The target is a phage tail terminator-like protein from an unclassified Roseovarius.

Target sequence: MNTKDIRNALKSRLVSANIGPNRAHPNVEPTGGRPFFEMSFTGIDREGGTLKGNEILSETGQFTAVVVVDQGGGEDDALDYADAVAALFPEGQRITITDGEIVIRRPAEIRGGYPTDADYRVPVAVFYRAKAD

Starting minibinder sequence: SYEAELEEALREFEEILRDPELRRRFPNGLREMQGEIDEALESGSEAAIRDLLHILKSFIEEIKELKEENQ

Computed backbone of the complex, before any changes:
């Protein structure tokens, strides 16, 4: 089990759900079209993964999806998208990966939304634990 | 203000970094979180910094919860 497998499984679950016209591309500038997700990962507690990154035994962490919509009436849409993200990762949900499994540790948390210059953003925190077989 | 909340969260993160037990138990998480802080602050982007604030607060809460579970 490695970092790529954990992160790709979480990303793929979100992307495959086809939540509206959103494009989910972490760390890559979207084509400039809203709405989209920005995704990030924090491996808070990890065992293994010290040799070429191929030997993670367990990882407890957070997957954050930031819903990004246009300002000017997009807030209700952003909350609908955030609800859909949270529904994909209910507490106890199991996600199979190569040589391991991810379990969602607790209900996702939808954070308070905030405007920036051109968009409105709502973060959704997903709490996971990955264990190698 | 989000700036005041960010300053408080950064202070809490620094307190975690000063705790030898937390540094020993969560070296990967602390390293990754520090990197995200540095990247967001270097960017100067309000969006990146506000996104960071929520990620950082969630991280701090998680560290505190995980510390309690191991006692």
């Amino acid at each position: 089990m490695n970092t790529k497998d954990i992160r790709n499984a979480l990303k793929s679950r979100l992307v495959s759900a086809n939540i509206g016209p959103n494009r989910a591309h972490p760390n890559v500038e979207p084509t400039g079209g809203r709405p989209f997700f920005e995704m990030s990962f924090t491996g808070i507690d990890r065992e293994g993964g010290t040799l070429k990154g191929n030997e993670i035994l367990s990882e407890t962490g957070q997957f954050t999806a930031v819903v990004v919509v246009d300002q000017g009436g997009g807030e209700d849409d952003a909350l609908d998208y955030a609800d859909a993200v949270a529904a994909l990762f209910p507490e106890g949900q199991r996600i199979t990966i190569t040589d391991g499994e991810i379990v969602i540790r607790r209900p996702a948390e939808i954070r308070g939304g905030y405007p920036t210059d051109a968009d409105y953003r709502v973060p959704v925190a997903v709490f996971y634990r990955a264990k190698a077989d | 203000s989000y700036e005041a909340e960010l300053e408080e969260a950064l202070r809490e993160f620094e307190e975690i970094l000063r705790d030898p037990e937390l540094r020993r138990r969560f070296p990967n998480g602390l390293r990754e979180m520090q990197g995200e802080i540095d990247e967001a602050l270097e960017s100067g982007s309000e969006a990146a910094i506000r996104d960071l604030l929520h990620i950082l607060k969630s991280f701090i809460e998680e560290i505190k919860e995980l510390k309690e579970e191991n006692q």

Every structure and outcome here reflects a model's prediction of the interface, not a laboratory measurement.

## Design 1

The starting binder is the first reference for comparison. With glutamate in place of Arg50, threonine in place of Glu65 and valine in place of Leu66, the predicted outcome for target engagement is a large loss. The original residues, all on helix 4, meet the target's Tyr114 and Pro115, Arg106, and Thr60, respectively. The variant cannot be placed reliably, so its contacts are unknown.

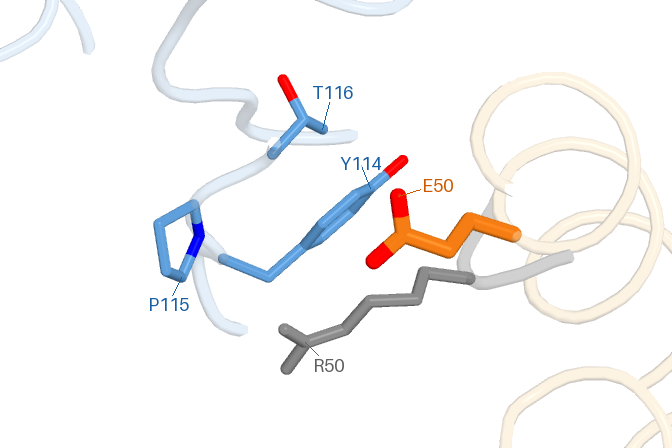
Glutamate in place of Arg50, with the old side chain gray, the new one orange, and target Tyr114, Pro115 and Thr116 blue. Each close-up shows one of several predicted models, with close polar atoms joined by dashes; the description keeps to bonds found in a majority of the models.

## Design 2

With leucine in place of Gly29, tyrosine in place of Glu32 and phenylalanine in place of Leu66, modelled binding moves sharply downward. In the reference, Gly29 hydrogen-bonds backbone to backbone with target Gly43 and Ile44, while Glu32 forms salt bridges with target Arg7 and Arg46. No dependable pose emerges; added bulk and lost charge may spoil this close approach.

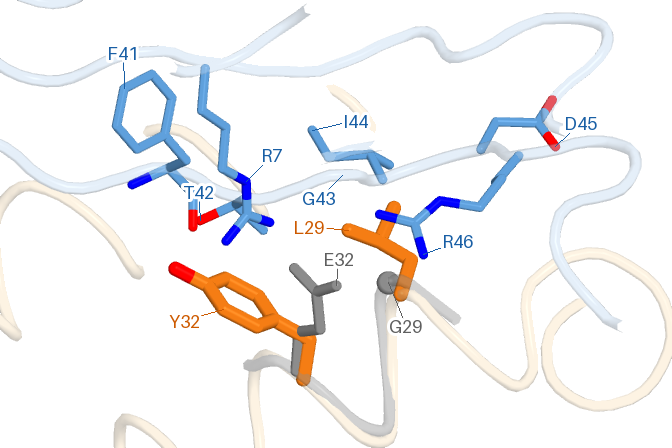
Tyrosine in place of Glu32 and leucine in place of Gly29, overlaid on the reference pose near target Arg7, Gly43 and Arg46.

## Design 3

Once leucine replaces both Gly29 and Glu46, and glutamate replaces Asp51, the predicted interaction is severely undermined. Asp51 normally hydrogen-bonds to target Tyr114 and pairs with Arg121, close to the target's negative Glu38. A longer acid might fit poorly there, though the variant's placement is too uncertain to tell.

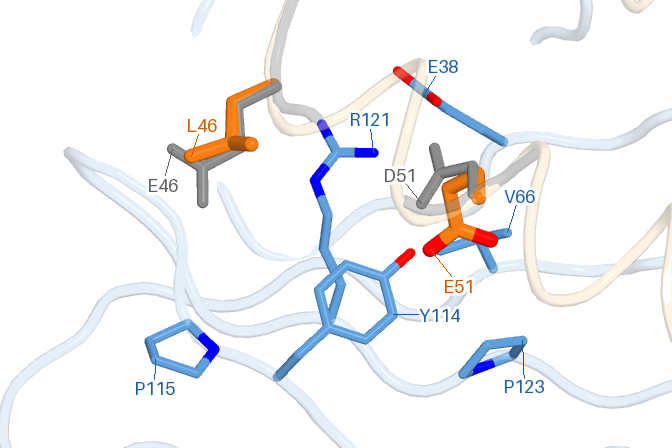
Glutamate in place of Asp51 and leucine in place of Glu46, overlaid on the reference pose near target Glu38, Tyr114 and Arg121.

## Design 4

As a result of alanine in place of Glu42, glutamine in place of Lys57 and proline in place of Ser58, predicted affinity is gained. Proline trades serine's hydrogen bonds to target Gln62 and Arg111 for packing against target Arg111 and Phe127. Gln57 hydrogen-bonds to that arginine, which lysine's positive charge may have discouraged. Position 42 still makes no steady contact.

Nearby, binder His54 gains a hydrogen bond to target Arg111, and target Gln62 now bonds to the binder backbone at Ile55 and Phe59 instead of to Glu62. Proline usually strains a helix, but local packing may compensate. All three substitutions enter the new reference.

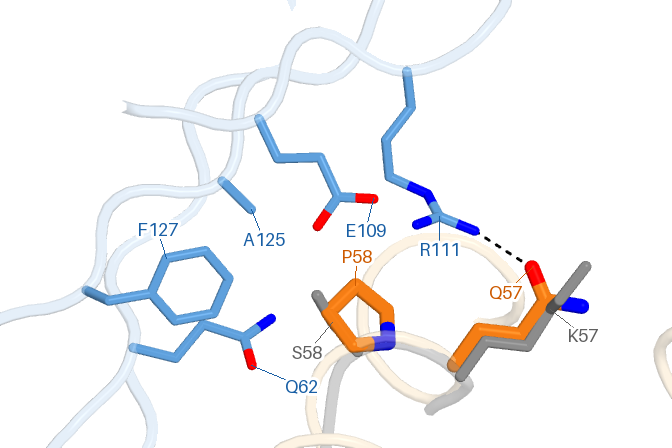
Proline in place of Ser58 and glutamine in place of Lys57, beside target Gln62, Arg111 and Phe127.

## Design 5

With glutamate in place of both Arg25 and Asp51, and phenylalanine in place of His54, the computed outcome is a large loss. Arg25 had paired with target Asp45, and His54 had hydrogen-bonded to target Arg111. Neither replacement can play the same role, which may be why the model settles on no clear pose.

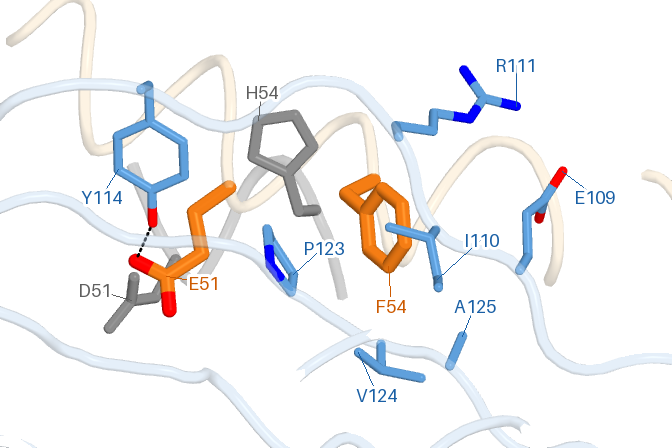
Phenylalanine in place of His54 and glutamate in place of Asp51, beside target Arg111, Tyr114 and Pro123.

## Design 6

With aspartate in place of Asn28, glutamine in place of Glu36 and arginine in place of Glu61, modelled binding moves upward. Asp28 turns a hydrogen bond with target Arg46 into a salt bridge. The other two positions previously lacked steady contacts. Now Gln36 hydrogen-bonds to the target's Thr42 and Phe41 backbone, and Arg61 pairs with target Glu109, despite the target's nearby Arg106 and Arg111.

Together these gains seem to outweigh the hydrogen bonds to target backbone lost at binder positions 28 and 29. This design becomes the reference.

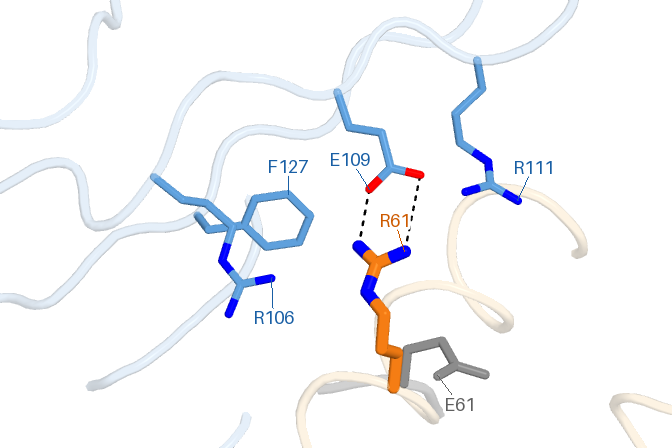
Arginine in place of Glu61, among target Arg106, Glu109, Arg111 and Phe127.

## Design 7

Once valine replaces Ile37, glycine replaces Ala47 and isoleucine replaces Glu65, the predicted interaction is weakened. Ala47 rested against target Thr116 and Arg121, whereas glycine only grazes the threonine. Ile65 touches target Arg106 but cannot keep the salt bridge. Either change could contribute; position 37 has no stable contact before or after.

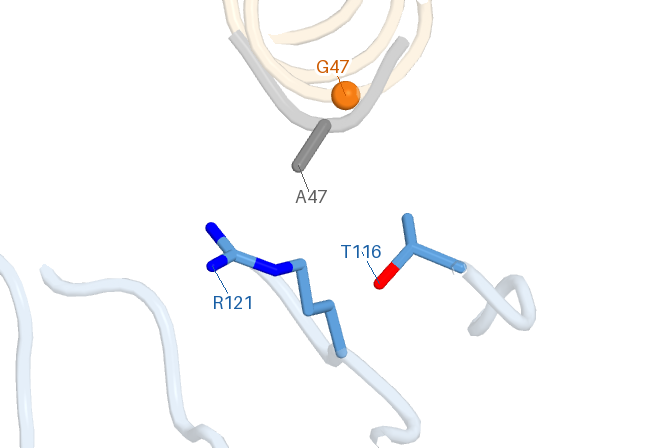
Glycine in place of Ala47, beside target Thr116 and Arg121.

## Design 8

As a result of aspartate in place of Glu32, proline in place of Arg61 and tyrosine in place of Glu62, much predicted affinity is lost. The shorter Asp32 no longer holds target Arg7 and Arg46, and Pro61 gives up target Glu109. Tyr62 still lies against target Ile44, but without glutamate's salt bridges to target Arg105 and Arg106. Lost charge pairing is a likely cause.

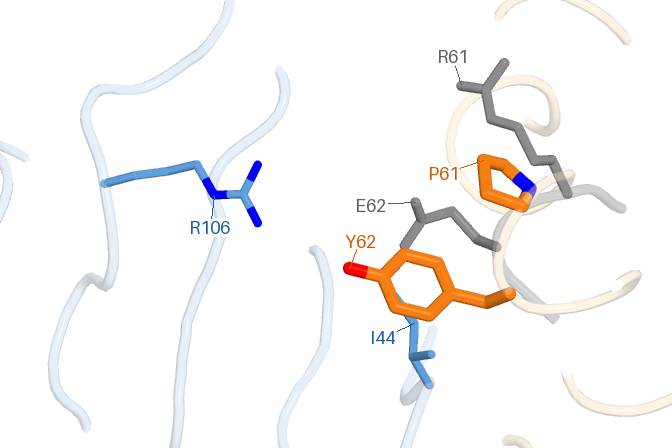
Tyrosine in place of Glu62 and proline in place of Arg61, near target Ile44 and Arg106, with the old binder overlaid on the new pose.

## Design 9

With valine in place of Asp51, serine in place of Ile55 and aspartate in place of Gln57, the expected outcome for engagement is a large loss. No trustworthy pose results. Valine cannot reproduce Asp51's salt bridge to target Arg121, and serine probably offers target Thr64 less packing surface than isoleucine does.

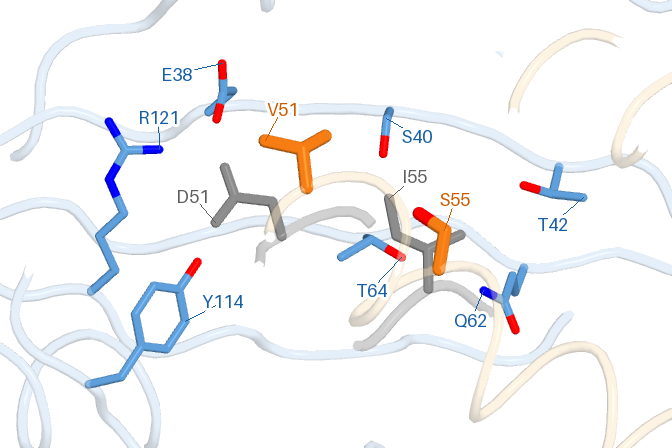
Valine in place of Asp51 and serine in place of Ile55, near target Thr64, Tyr114 and Arg121.

## Design 10

With glutamine in place of Glu32, glutamate in place of Asp51 and threonine in place of Ile55, modelled binding falls steeply. These substitutions look mild, yet they alter charge beside target Arg7 and Arg46, length beside Arg121 and polarity beside Thr64. Without a reliable pose, their effects cannot be traced.

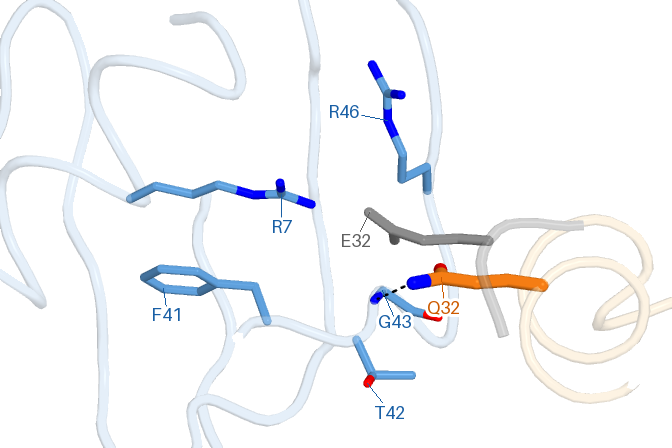
Glutamine in place of Glu32, near target Arg7, Gly43 and Arg46.

## Design 11

Once arginine replaces Glu7, phenylalanine replaces His54 and glutamate replaces Arg61, the computed interaction is greatly undermined. Phe54 packs more broadly, reaching target Thr64, Val124 and Ala125, but loses histidine's hydrogen bond to target Arg111. Glu61 loses the pairing with target Glu109, and binder position 7 remains without a steady partner. Extra packing apparently cannot repay those polar contacts.

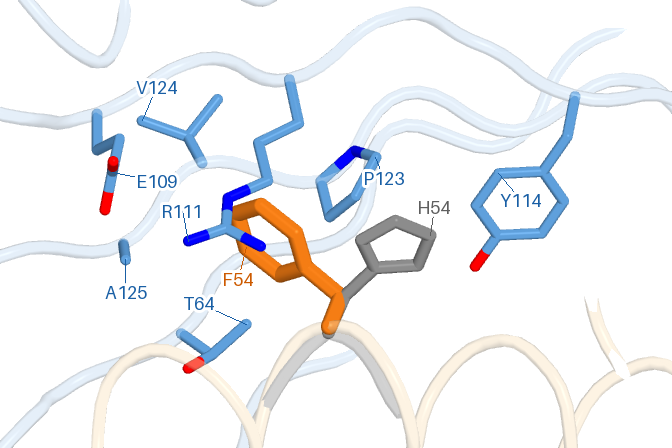
Phenylalanine in place of His54, among target Thr64, Arg111, Pro123 and Ala125.

## Design 12

As a result of glutamine in place of Glu32, proline in place of Glu46 and tyrosine in place of Arg50, predicted affinity drops heavily. Gln32 still hydrogen-bonds to target backbone but forms no salt bridges, suggesting that charge matters here. However, Pro46 also loses contact with target Thr116, and Tyr50 lacks arginine's bond to the target's Pro115 backbone.

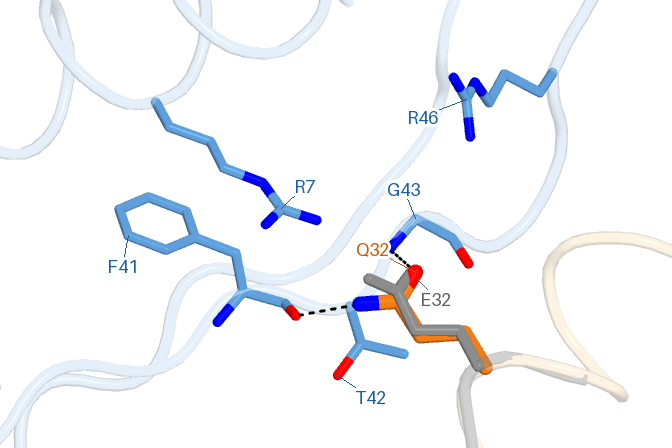
Glutamine in place of Glu32, beside target Arg7, Phe41, Gly43 and Arg46.

## Design 13

With glutamine in place of both Gly29 and Phe59, and isoleucine in place of Glu62, the predicted outcome is a large loss. All three original residues lie by target Ile44. The variant's position is unresolved, but a polar replacement for Phe59 plausibly suits that hydrophobic spot poorly, and Ile62 cannot pair with the target's arginines.

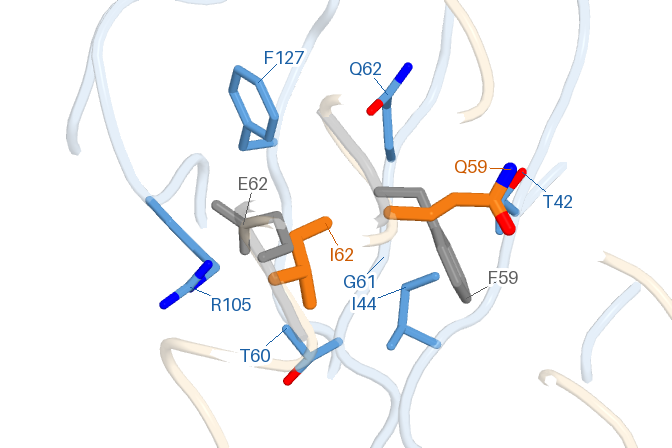
Isoleucine in place of Glu62 and glutamine in place of Phe59, near target Thr42, Ile44 and Arg105.

## Design 14

With leucine in place of Met33, proline in place of Asp51 and lysine in place of Arg61, modelled binding moves far downward. Asp51's network shrinks to a faint touch on target Tyr114, and Leu33 loses methionine's slight contact with target Thr42. Lys61 stays near the target's positive Arg106 without bridging to its Glu109, so charge alone seems insufficient for that pairing.

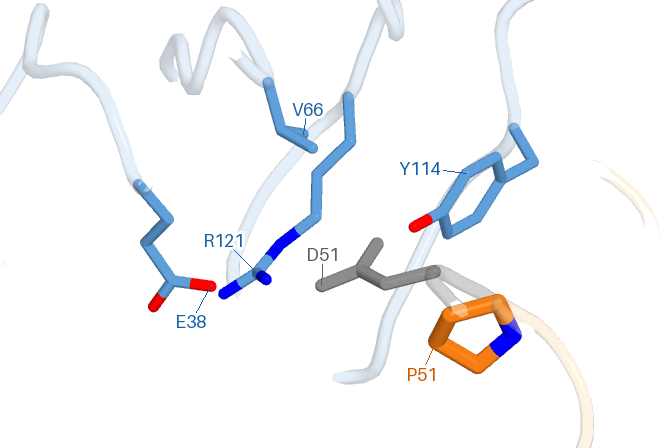
Proline in place of Asp51, among target Glu38, Val66, Tyr114 and Arg121.

## Design 15

Once histidine replaces Gln36, tyrosine replaces Arg50 and methionine replaces Arg61, the predicted interaction is weakened. His36 keeps glutamine's hydrogen bonds, so the cost may lie elsewhere. Tyr50 loses the bond to target Pro115, and Met61 exchanges the salt bridge with target Glu109 for contact with target Phe127.

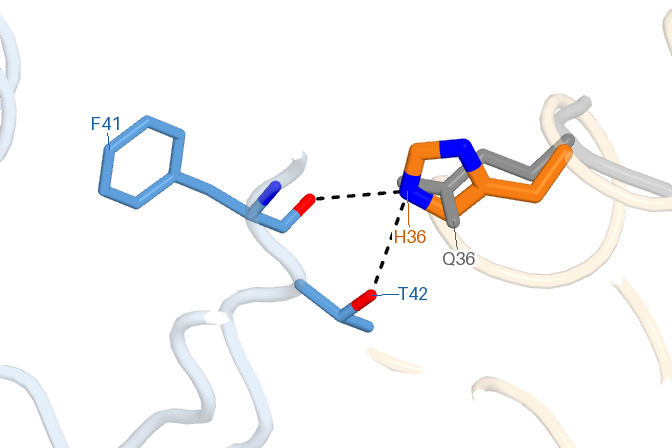
Histidine in place of Gln36, beside target Phe41 and Thr42.

## Design 16

As a result of asparagine in place of Gly29, leucine in place of Ile55 and aspartate in place of Glu62, much expected affinity is lost. The model finds no convincing arrangement. Asparagine may crowd target Gly43, leucine may fit target Thr64 differently, and aspartate may fall short of target Arg105 and Arg106.

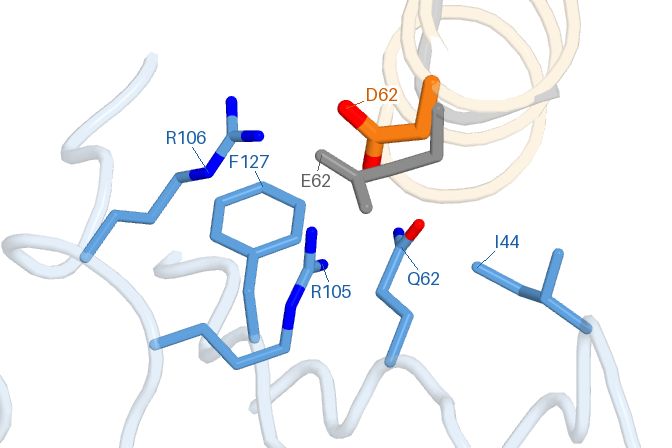
Aspartate in place of Glu62, overlaid on the reference pose near target Ile44, Arg105 and Arg106.

## What the predictions favor

Design 6, which includes the substitutions of design 4, is the best overall and is predicted to bind far better than the start, with a confidently modelled interface.

Final sequence: SYEAELEEALREFEEILRDPELRRRFPDGLREMQGQIDEALASGSEAAIRDLLHILQPFIREIKELKEENQ

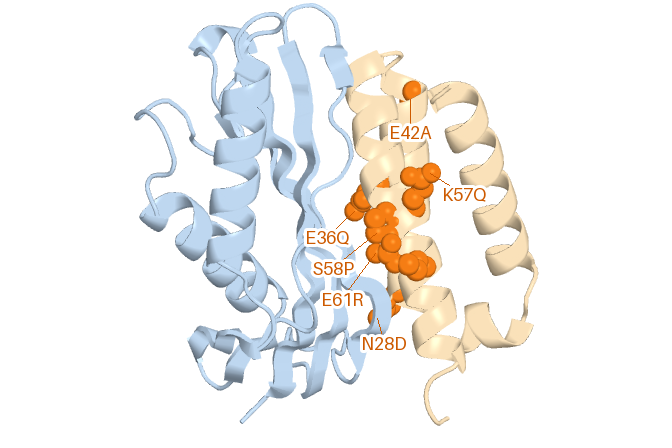
The final complex, with the target pale blue, the binder pale orange and side chains that differ from the start as orange spheres.

Substitutions always come in groups here, so preferences at single positions are inferences. The predictions favor acidic side chains facing the target's arginines: binder Asp28 and Glu32 at the Arg7 and Arg46 patch, Asp51 at Arg121, and Glu62 and Glu65 at the Arg105 and Arg106 patch. Binder Arg61 answers the target's Glu109.

Between these charges, the favored binder lays nonpolar Ala47, Ile55, Pro58 and Phe59 against the target's strands, while its Gln36, Arg50, His54 and Gln57 supply hydrogen bonds.

The predictions argue against adding bulk at binder position 29, reshaping Ile55, or trading the hydrogen bonds of Arg50 and His54 for aromatic packing. Above all, they favor keeping both the charge and the length of the binder's Glu32, Asp51 and Glu62.